# Substitutions in a minibinder against a DUF1488 protein

The starting design is an 89-residue minibinder that lays its first helix across the strands and neighbouring loops of its target, a DUF1488 domain-containing protein from a Deltaproteobacteria bacterium. All structures and binding verdicts here are computed rather than measured.

Target sequence: MDVEFGADEWFDHQRRKIVWFSAVVDEKCIDCGISIEALADHFGAFHDNPLPAFRNHRERIREVAARLIRERRFEDDGTIVIRSADLLQH

Starting design: SREREEAIEELLFTLTSKFFALMKVRREVYAQGLSPKEVEKLFEIGAKIGAIIDAMDPDGEDYDEKYAEVEKLSAEFEAKLAKVKAALQ

Structure prediction before any mutation:
């Protein structure tokens, strides 16, 4: 399964405190997110502007998202959401 | 100033709404097998707006210039988004 990613991350201040980004699998778009808590805990993000921390660790975040996609660990709404526990893989 | 701080917050709220609308349109573009090229340009415009808002200082001498640039980019975003939405039928 080939997973590609867009350069389209943005921070959702309004609803969920998630940085959203996209993956593409078999020409279908998957909405992916990483919680601000996961970014703060593992990547030193500031809660009011987590995008620099996301960008500094983009490749690792994408690898975790790809793993969750391959493991079919979708949320009920069809999104992938990375939480702190997902970053504890050895 | 407080009015300027509230204006910056409103710009950020509006940008968040633009990104959610764009995500919804992107899903439909892929679902219909259409080129995502114009959606990608819209994300680039949104990122430019975000960078300007992040750099805005309510007490800055360049506040009015940055505000005007955000309004200009926002108008470009909405025009382009409307065209993409029109192609989805």
């Amino acid at each position: 399964m080939d997973v590609e990613f867009g350069a389209d991350e943005w921070f959702d201040h309004q609803r969920r405190k998630i940085v959203w980004f996209s993956a593409v699998v078999d020409e279908k778009c998957i909405d992916c997110g990483i919680s601000i808590e996961a970014l703060a805990d593992h990547f030193g993000a500031f809660h009011d502007n987590p995008l620099p921390a996301f960008r500094n660790h983009r490749e690792r975040i994408r690898e975790v998202a790809a793993r969750l996609i391959r493991e079919r660990r979708f949320e009920d709404d069809g999104t992938i959401v990375i939480r702190s526990a997902d970053l504890l893989q050895h | 100033s407080r009015e300027r701080e509230e204006a910056i917050e409103e710009l950020l709220f509006t940008l968040t709404s633009k990104f959610f609308a764009l995500m919804k349109v992107r899903r439909e573009v892929y679902a219909q097998g259409l080129s995502p090229k114009e959606v990608e340009k819209l994300f680039e415009i949104g990122a430019k707006i975000g960078a300007i808002i992040d750099a805005m200082d309510p007490d800055g001498e360049d506040y009015d210039e940055k505000y005007a640039e955000v309004e200009k980019l926002s108008a470009e975003f909405e025009a382009k988004l409307a065209k993409v939405k029109a192609a989805l039928q």

Along the binder's helix 1, F13 rests on target Q14, and T16 on target W10 and Q14. Binder F19, F20 and M23 gather around target W10, with F20 also reaching target D12 and R15, and M23 reaching target W20 and D31. Farther along, binder R26 forms salt bridges with target D8 and D31, binder R27 pairs with that same D31, and binder Y30 lies against target V24 and C29. From helix 2, binder F43 touches target D8.

Each step makes a substitution in the binder and is compared with the running best.

## 1. Y30E

Is Y30E predicted to make this binder stickier to the target?

Result: No, far less sticky, so the starting design stays. The helix 1 tyrosine covers target V24 and C29, whereas the glutamate variant cannot be placed reliably on the target. A likely reason is that this nonpolar patch suits a broad ring much better than a charge, especially with target E27 nearby.

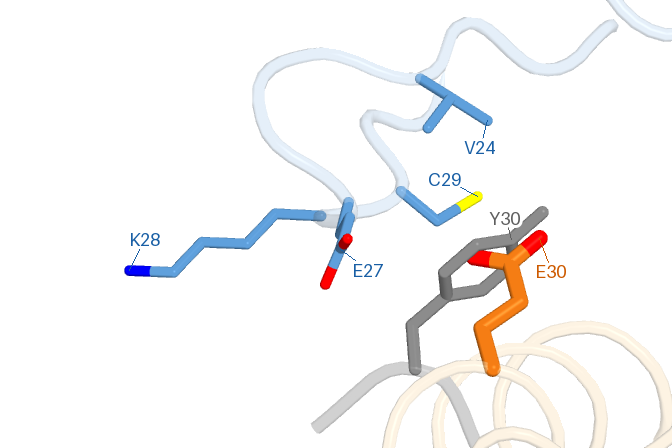
Y30E is shown with the old side chain in gray, the new one in orange, and target V24, E27, K28 and C29 in blue. Only one of the repeated predictions is pictured each time, with dashes for its possible hydrogen bonds; the text counts only contacts that most of the models share.

## 2. F13Y

Would dropping F13Y from the panel mean missing a better predicted binder?

Result: No, it is predicted to bind about the same, and F13 stays. Either ring at this helix 1 position leans on Q14 in a target loop. The added hydroxyl finds no steady partner, which may be why it matters so little.

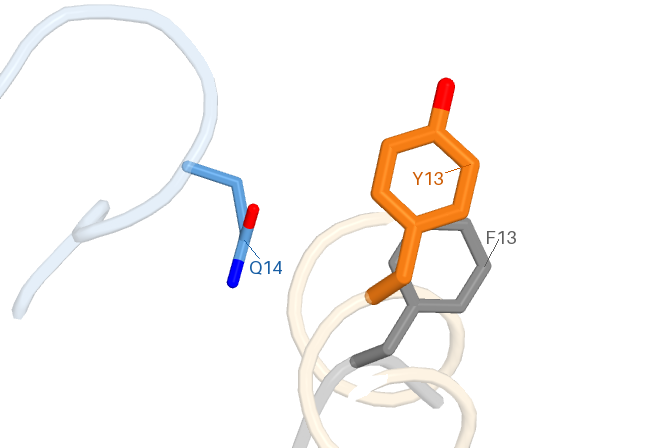
F13Y is shown beside target Q14.

## 3. F43M

Is the F43M variant expected to be a stronger binder?

Result: No, it is expected to be far weaker, and F43 is retained. Phenylalanine reaches from helix 2 to target D8, but with methionine the model finds no convincing binding arrangement. A flexible chain probably cannot supply the flat, rigid surface of the ring.

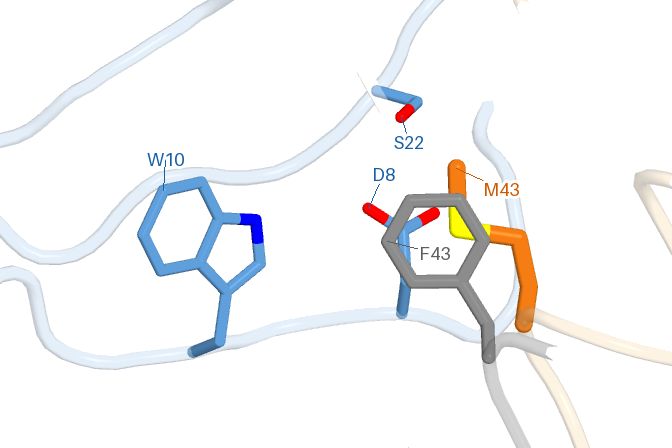
F43M is shown with target D8, W10 and S22.

## 4. S17N

Which word fits the S17N variant's predicted binding: stronger or weaker?

Result: Stronger, and S17N enters the running best. Serine at this helix 1 position has no lasting contact with the target, while asparagine hydrogen-bonds to target R15. The longer side chain seems to span a gap, and its amide oxygen is a natural acceptor for arginine.

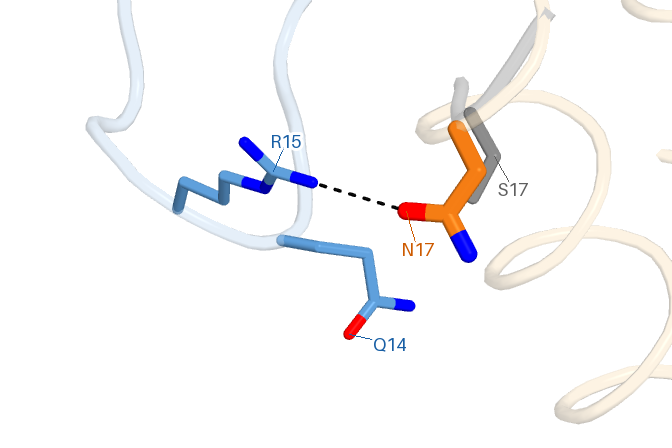
S17N appears next to target Q14 and R15.

## 5. R26G

Is R26G an upgrade over the running best for predicted binding?

Result: No, it is a large downgrade and is set aside. From helix 1, R26 makes salt bridges with target D8 and D31 and lies against target S22 and C29. With glycine, the binder's placement becomes uncertain. Glycine removes the charge and the packing surface and can also loosen a helix, so this step cannot separate those causes.

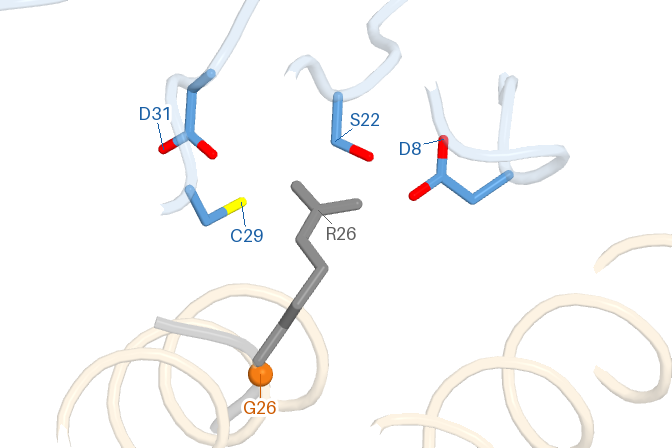
R26G is laid onto the earlier design's pose, with target D8, S22, C29 and D31.

## 6. R26D

Which tag fits the R26D variant's modelled binding: better, worse or tie?

Result: Worse, by a wide margin, so R26 stays. The arginine's pairing with target D8 and D31 gives way to a complex too uncertain to interpret. Aspartate would put a negative charge beside those acidic residues, so repulsion plausibly adds to the cost of losing arginine.

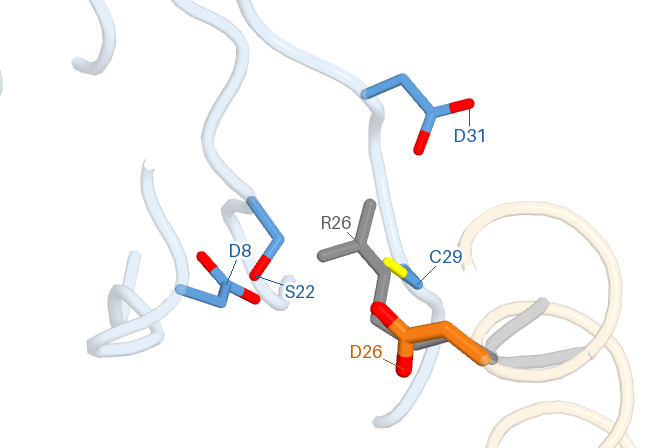
R26D is overlaid on the earlier design's pose, near target D8, S22, C29 and D31.

## 7. N17D

Does N17D make the binder stickier in the predictions?

Result: Yes, stickier, and D17 is carried forward. The hydrogen bond from binder N17 to target R15 becomes a salt bridge. Aspartate and asparagine are nearly the same size, which points to charge as the source of the gain. The side chain that fares badly near target aspartates in step 6 faces an arginine here.

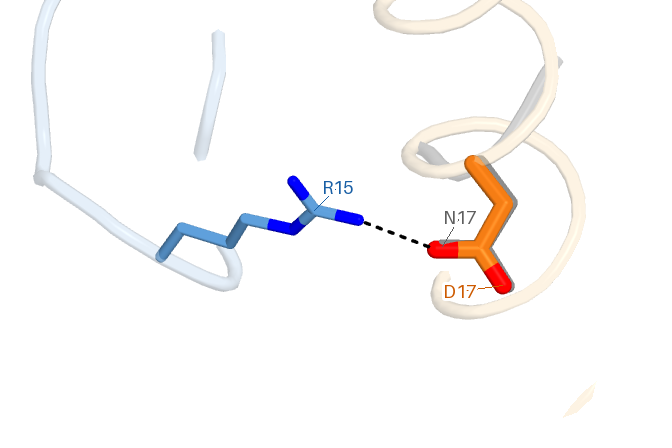
N17D is shown with target R15.

## 8. F19Y

Would leaving out F19Y mean passing over a better predicted binder?

Result: No, computed binding is about the same, so F19 remains. Both rings sit against target W10 from the middle of helix 1. Elsewhere, binder R26 picks up a hydrogen bond to target S22, but an added contact need not improve the whole interface.

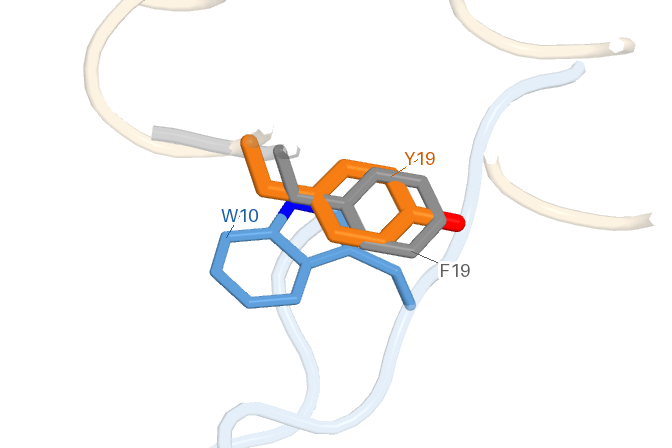
F19Y appears beside target W10.

## 9. R26M

Is the R26M variant predicted to be a stronger binder?

Result: No, it is predicted to be far weaker, and R26 is kept. Methionine is long and comfortable in a helix, but it cannot replace the salt bridges to target D8 and D31, and no dependable pose emerges. Together with the glycine and aspartate variants, this suggests that the position needs arginine's charged end.

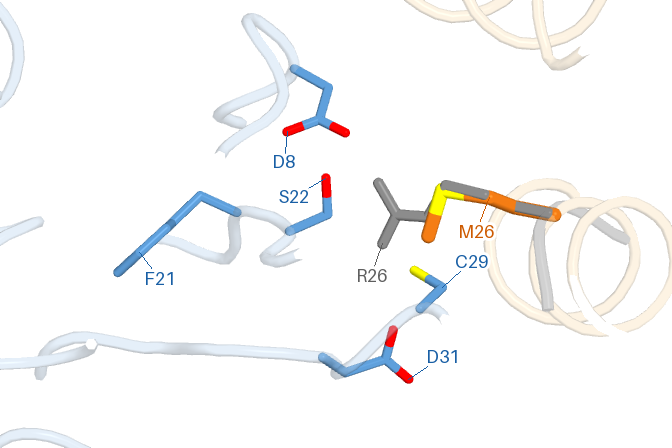
R26M is placed on the earlier design's pose, among target D8, F21, S22, C29 and D31.

## 10. T16S

Pick the word for the T16S variant's computed binding: stronger or weaker?

Result: Weaker, so T16 stays. On helix 1, threonine nestles against target W10, Q14 and R15. Serine trades that packing for a hydrogen bond to the backbone of target H13, and binder F20 loses touch with target D12 and W20. Threonine's extra methyl group probably fills space at this loop and helps seat the next helical turn.

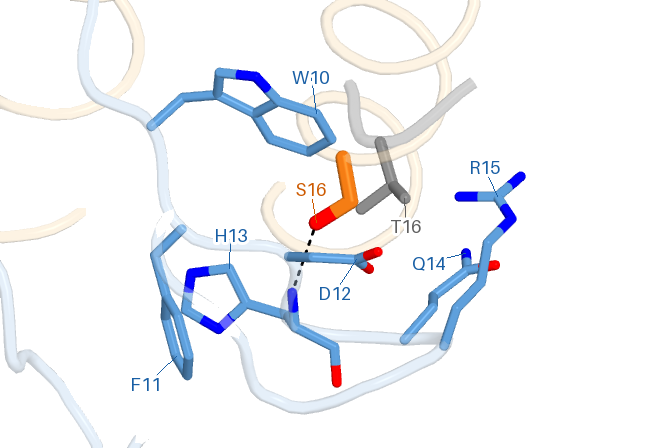
T16S is shown with the target stretch from W10 to R15.

## 11. G50E

For modelled binding, is G50E an upgrade over the running best?

Result: Yes, it is an upgrade, and E50 joins D17 in the running best. Glycine on helix 2 makes no consistent target contact. Glutamate lies against target W10 and L51 and hydrogen-bonds to the backbone of target F11, while binder R26 gains a hydrogen bond to target S22. The benefit could come from the wider interface, from steadying the helix by replacing glycine, or from both.

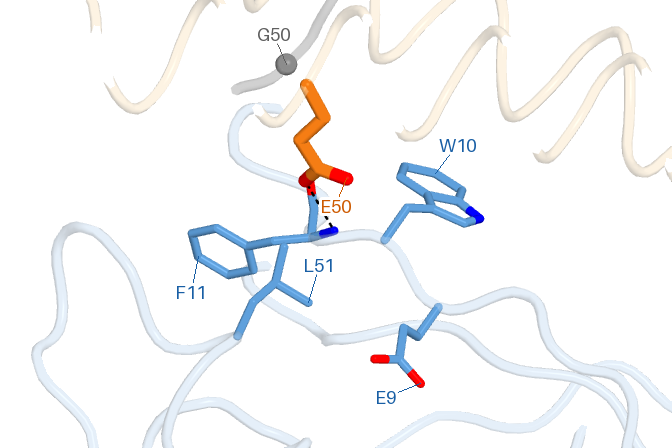
G50E is shown with target E9, W10, F11 and L51.

## 12. F19Y

With E50 now in the binder, which tag fits F19Y's predicted binding: better, worse or tie?

Result: Worse, and F19 is retained. Tyrosine meets target W10 just as phenylalanine does, so the contacts do not explain the decline. The same substitution is neutral in step 8, which suggests that tolerance for the hydroxyl depends on the rest of the design.

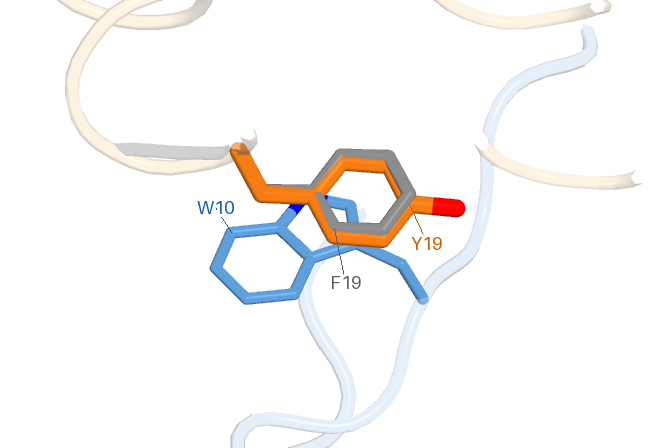
F19Y is drawn with target W10.

## 13. F43L

Is F43L expected to make the binder stickier to the target?

Result: No, much less sticky, so F43 stays. Leucine still touches target D8, and binder F13 gains contact with target H13. However, binder R26 loses its salt bridge to target D31, binder F20 parts from target W20, and binder E50 comes off target W10. Since methionine also does poorly, the ring's shape probably supports the surrounding interface in a way that hydrophobicity alone cannot.

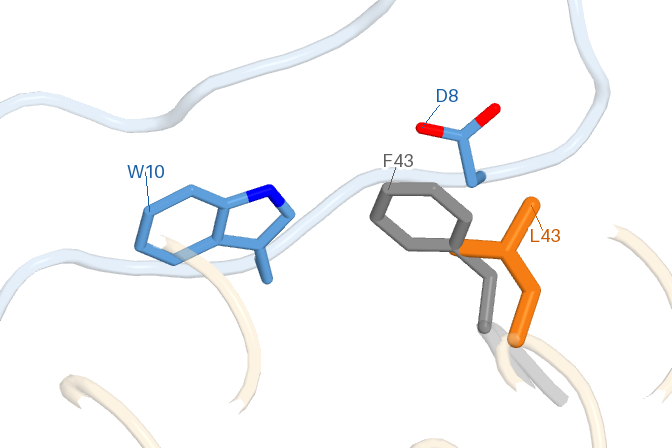
F43L appears with target D8 and W10.

## 14. E50V

Would dropping E50V mean missing a binder with better predicted affinity?

Result: No, predicted binding is about the same, and E50 stays. Valine gives up glutamate's contacts with target W10, F11 and L51. Binder R26 switches from hydrogen bonding to packing at target S22, and binder R27 gains packing on target D31. These shifts may compensate, or much of the gain in step 11 may come simply from replacing glycine.

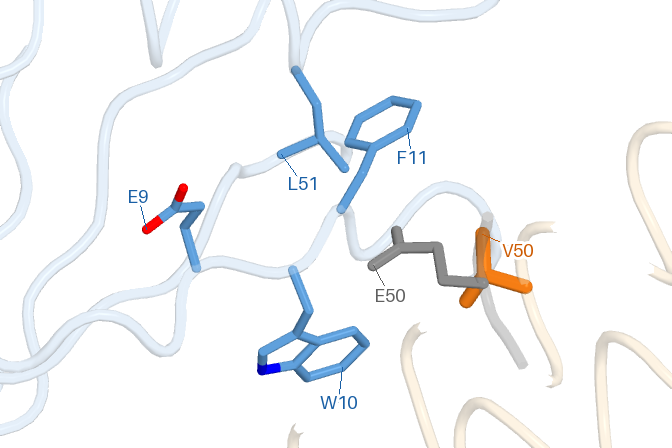
E50V is shown near target E9, W10, F11 and L51.

## 15. F20W

Is the F20W variant a stronger binder in the model?

Result: No, its modelled binding is far weaker, and F20 is kept. The new tryptophan on helix 1 meets the same target residues as phenylalanine: W10, D12, R15 and W20. Binder T16 gains a hydrogen bond to target H13, but binder E50 loses its hold on target W10, F11 and L51. The larger ring may shift how the binder sits. Losing the E50 contacts is unlikely to be the whole explanation, because the valine variant manages without them.

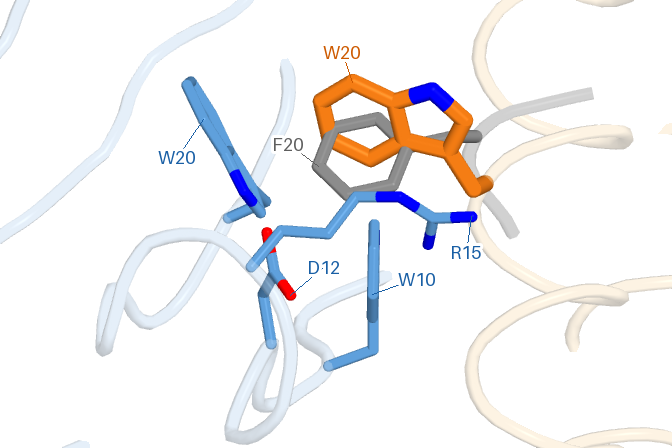
Binder F20W is shown among target W10, D12, R15 and W20.

## 16. M23R

Which describes the M23R variant's predicted binding: stronger or weaker?

Result: Stronger, and R23 enters the running best. Methionine on helix 1 touches target W10, W20 and D31. Arginine leaves W10 but stays against W20 and D31, and adds a salt bridge to D31. Its long stem apparently serves for packing while its tip complements the acid. Elsewhere, binder F13 gains contact with target H13, binder D17 hydrogen-bonds to target Q14, and binder F20 loses contact with target W20.

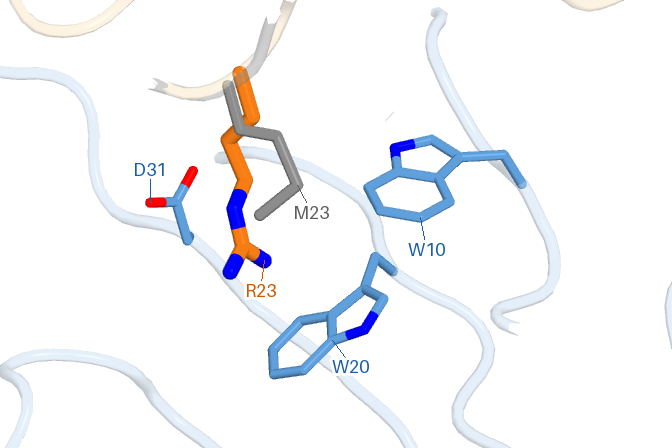
M23R is shown with target W10, W20 and D31.

## What this target wants from a binder

The best design overall is S17D/M23R/G50E. It is predicted to bind far better than the starting design, and its interface is modelled with confidence.

Final design: SREREEAIEELLFTLTDKFFALRKVRREVYAQGLSPKEVEKLFEIGAKIEAIIDAMDPDGEDYDEKYAEVEKLSAEFEAKLAKVKAALQ

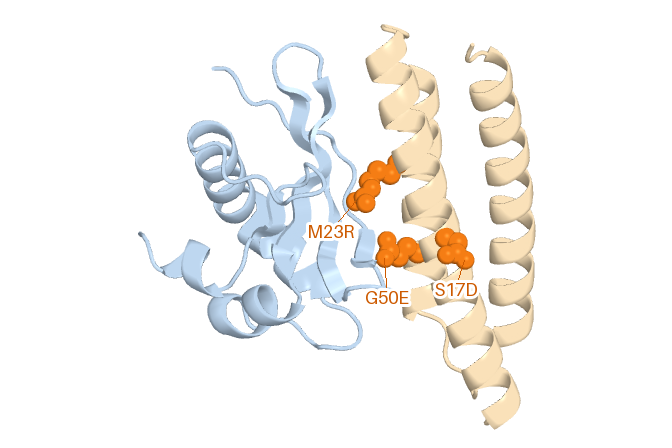
The whole final complex is shown with the target in pale blue, the binder in pale orange, and the side chains that differ from the start as orange spheres.

The predictions favor long, positively charged side chains facing the target's acidic patch: binder R26 pairs with target D8 and D31, and binder R23 and R27 also engage D31. At the target's H13 to R15 loop, they favor binder T16 for close packing, phenylalanine or tyrosine at binder position 13, and aspartate at 17. That aspartate first pairs with target R15, although its partner in the final model is target Q14.

Aromatic rings carry much of the remaining interface, with binder F19, F20 and F43 around target W10, and binder Y30 over target V24 and C29. At binder position 50, glutamate is favored over glycine, and valine does about as well as glutamate.

The predictions weigh most heavily against removing the positive charge at binder position 26, putting glutamate at 30, exchanging the ring at 43 for an aliphatic chain, or enlarging F20 to tryptophan. They also disfavor trimming T16 to serine and, with E50 present, adding a hydroxyl to F19.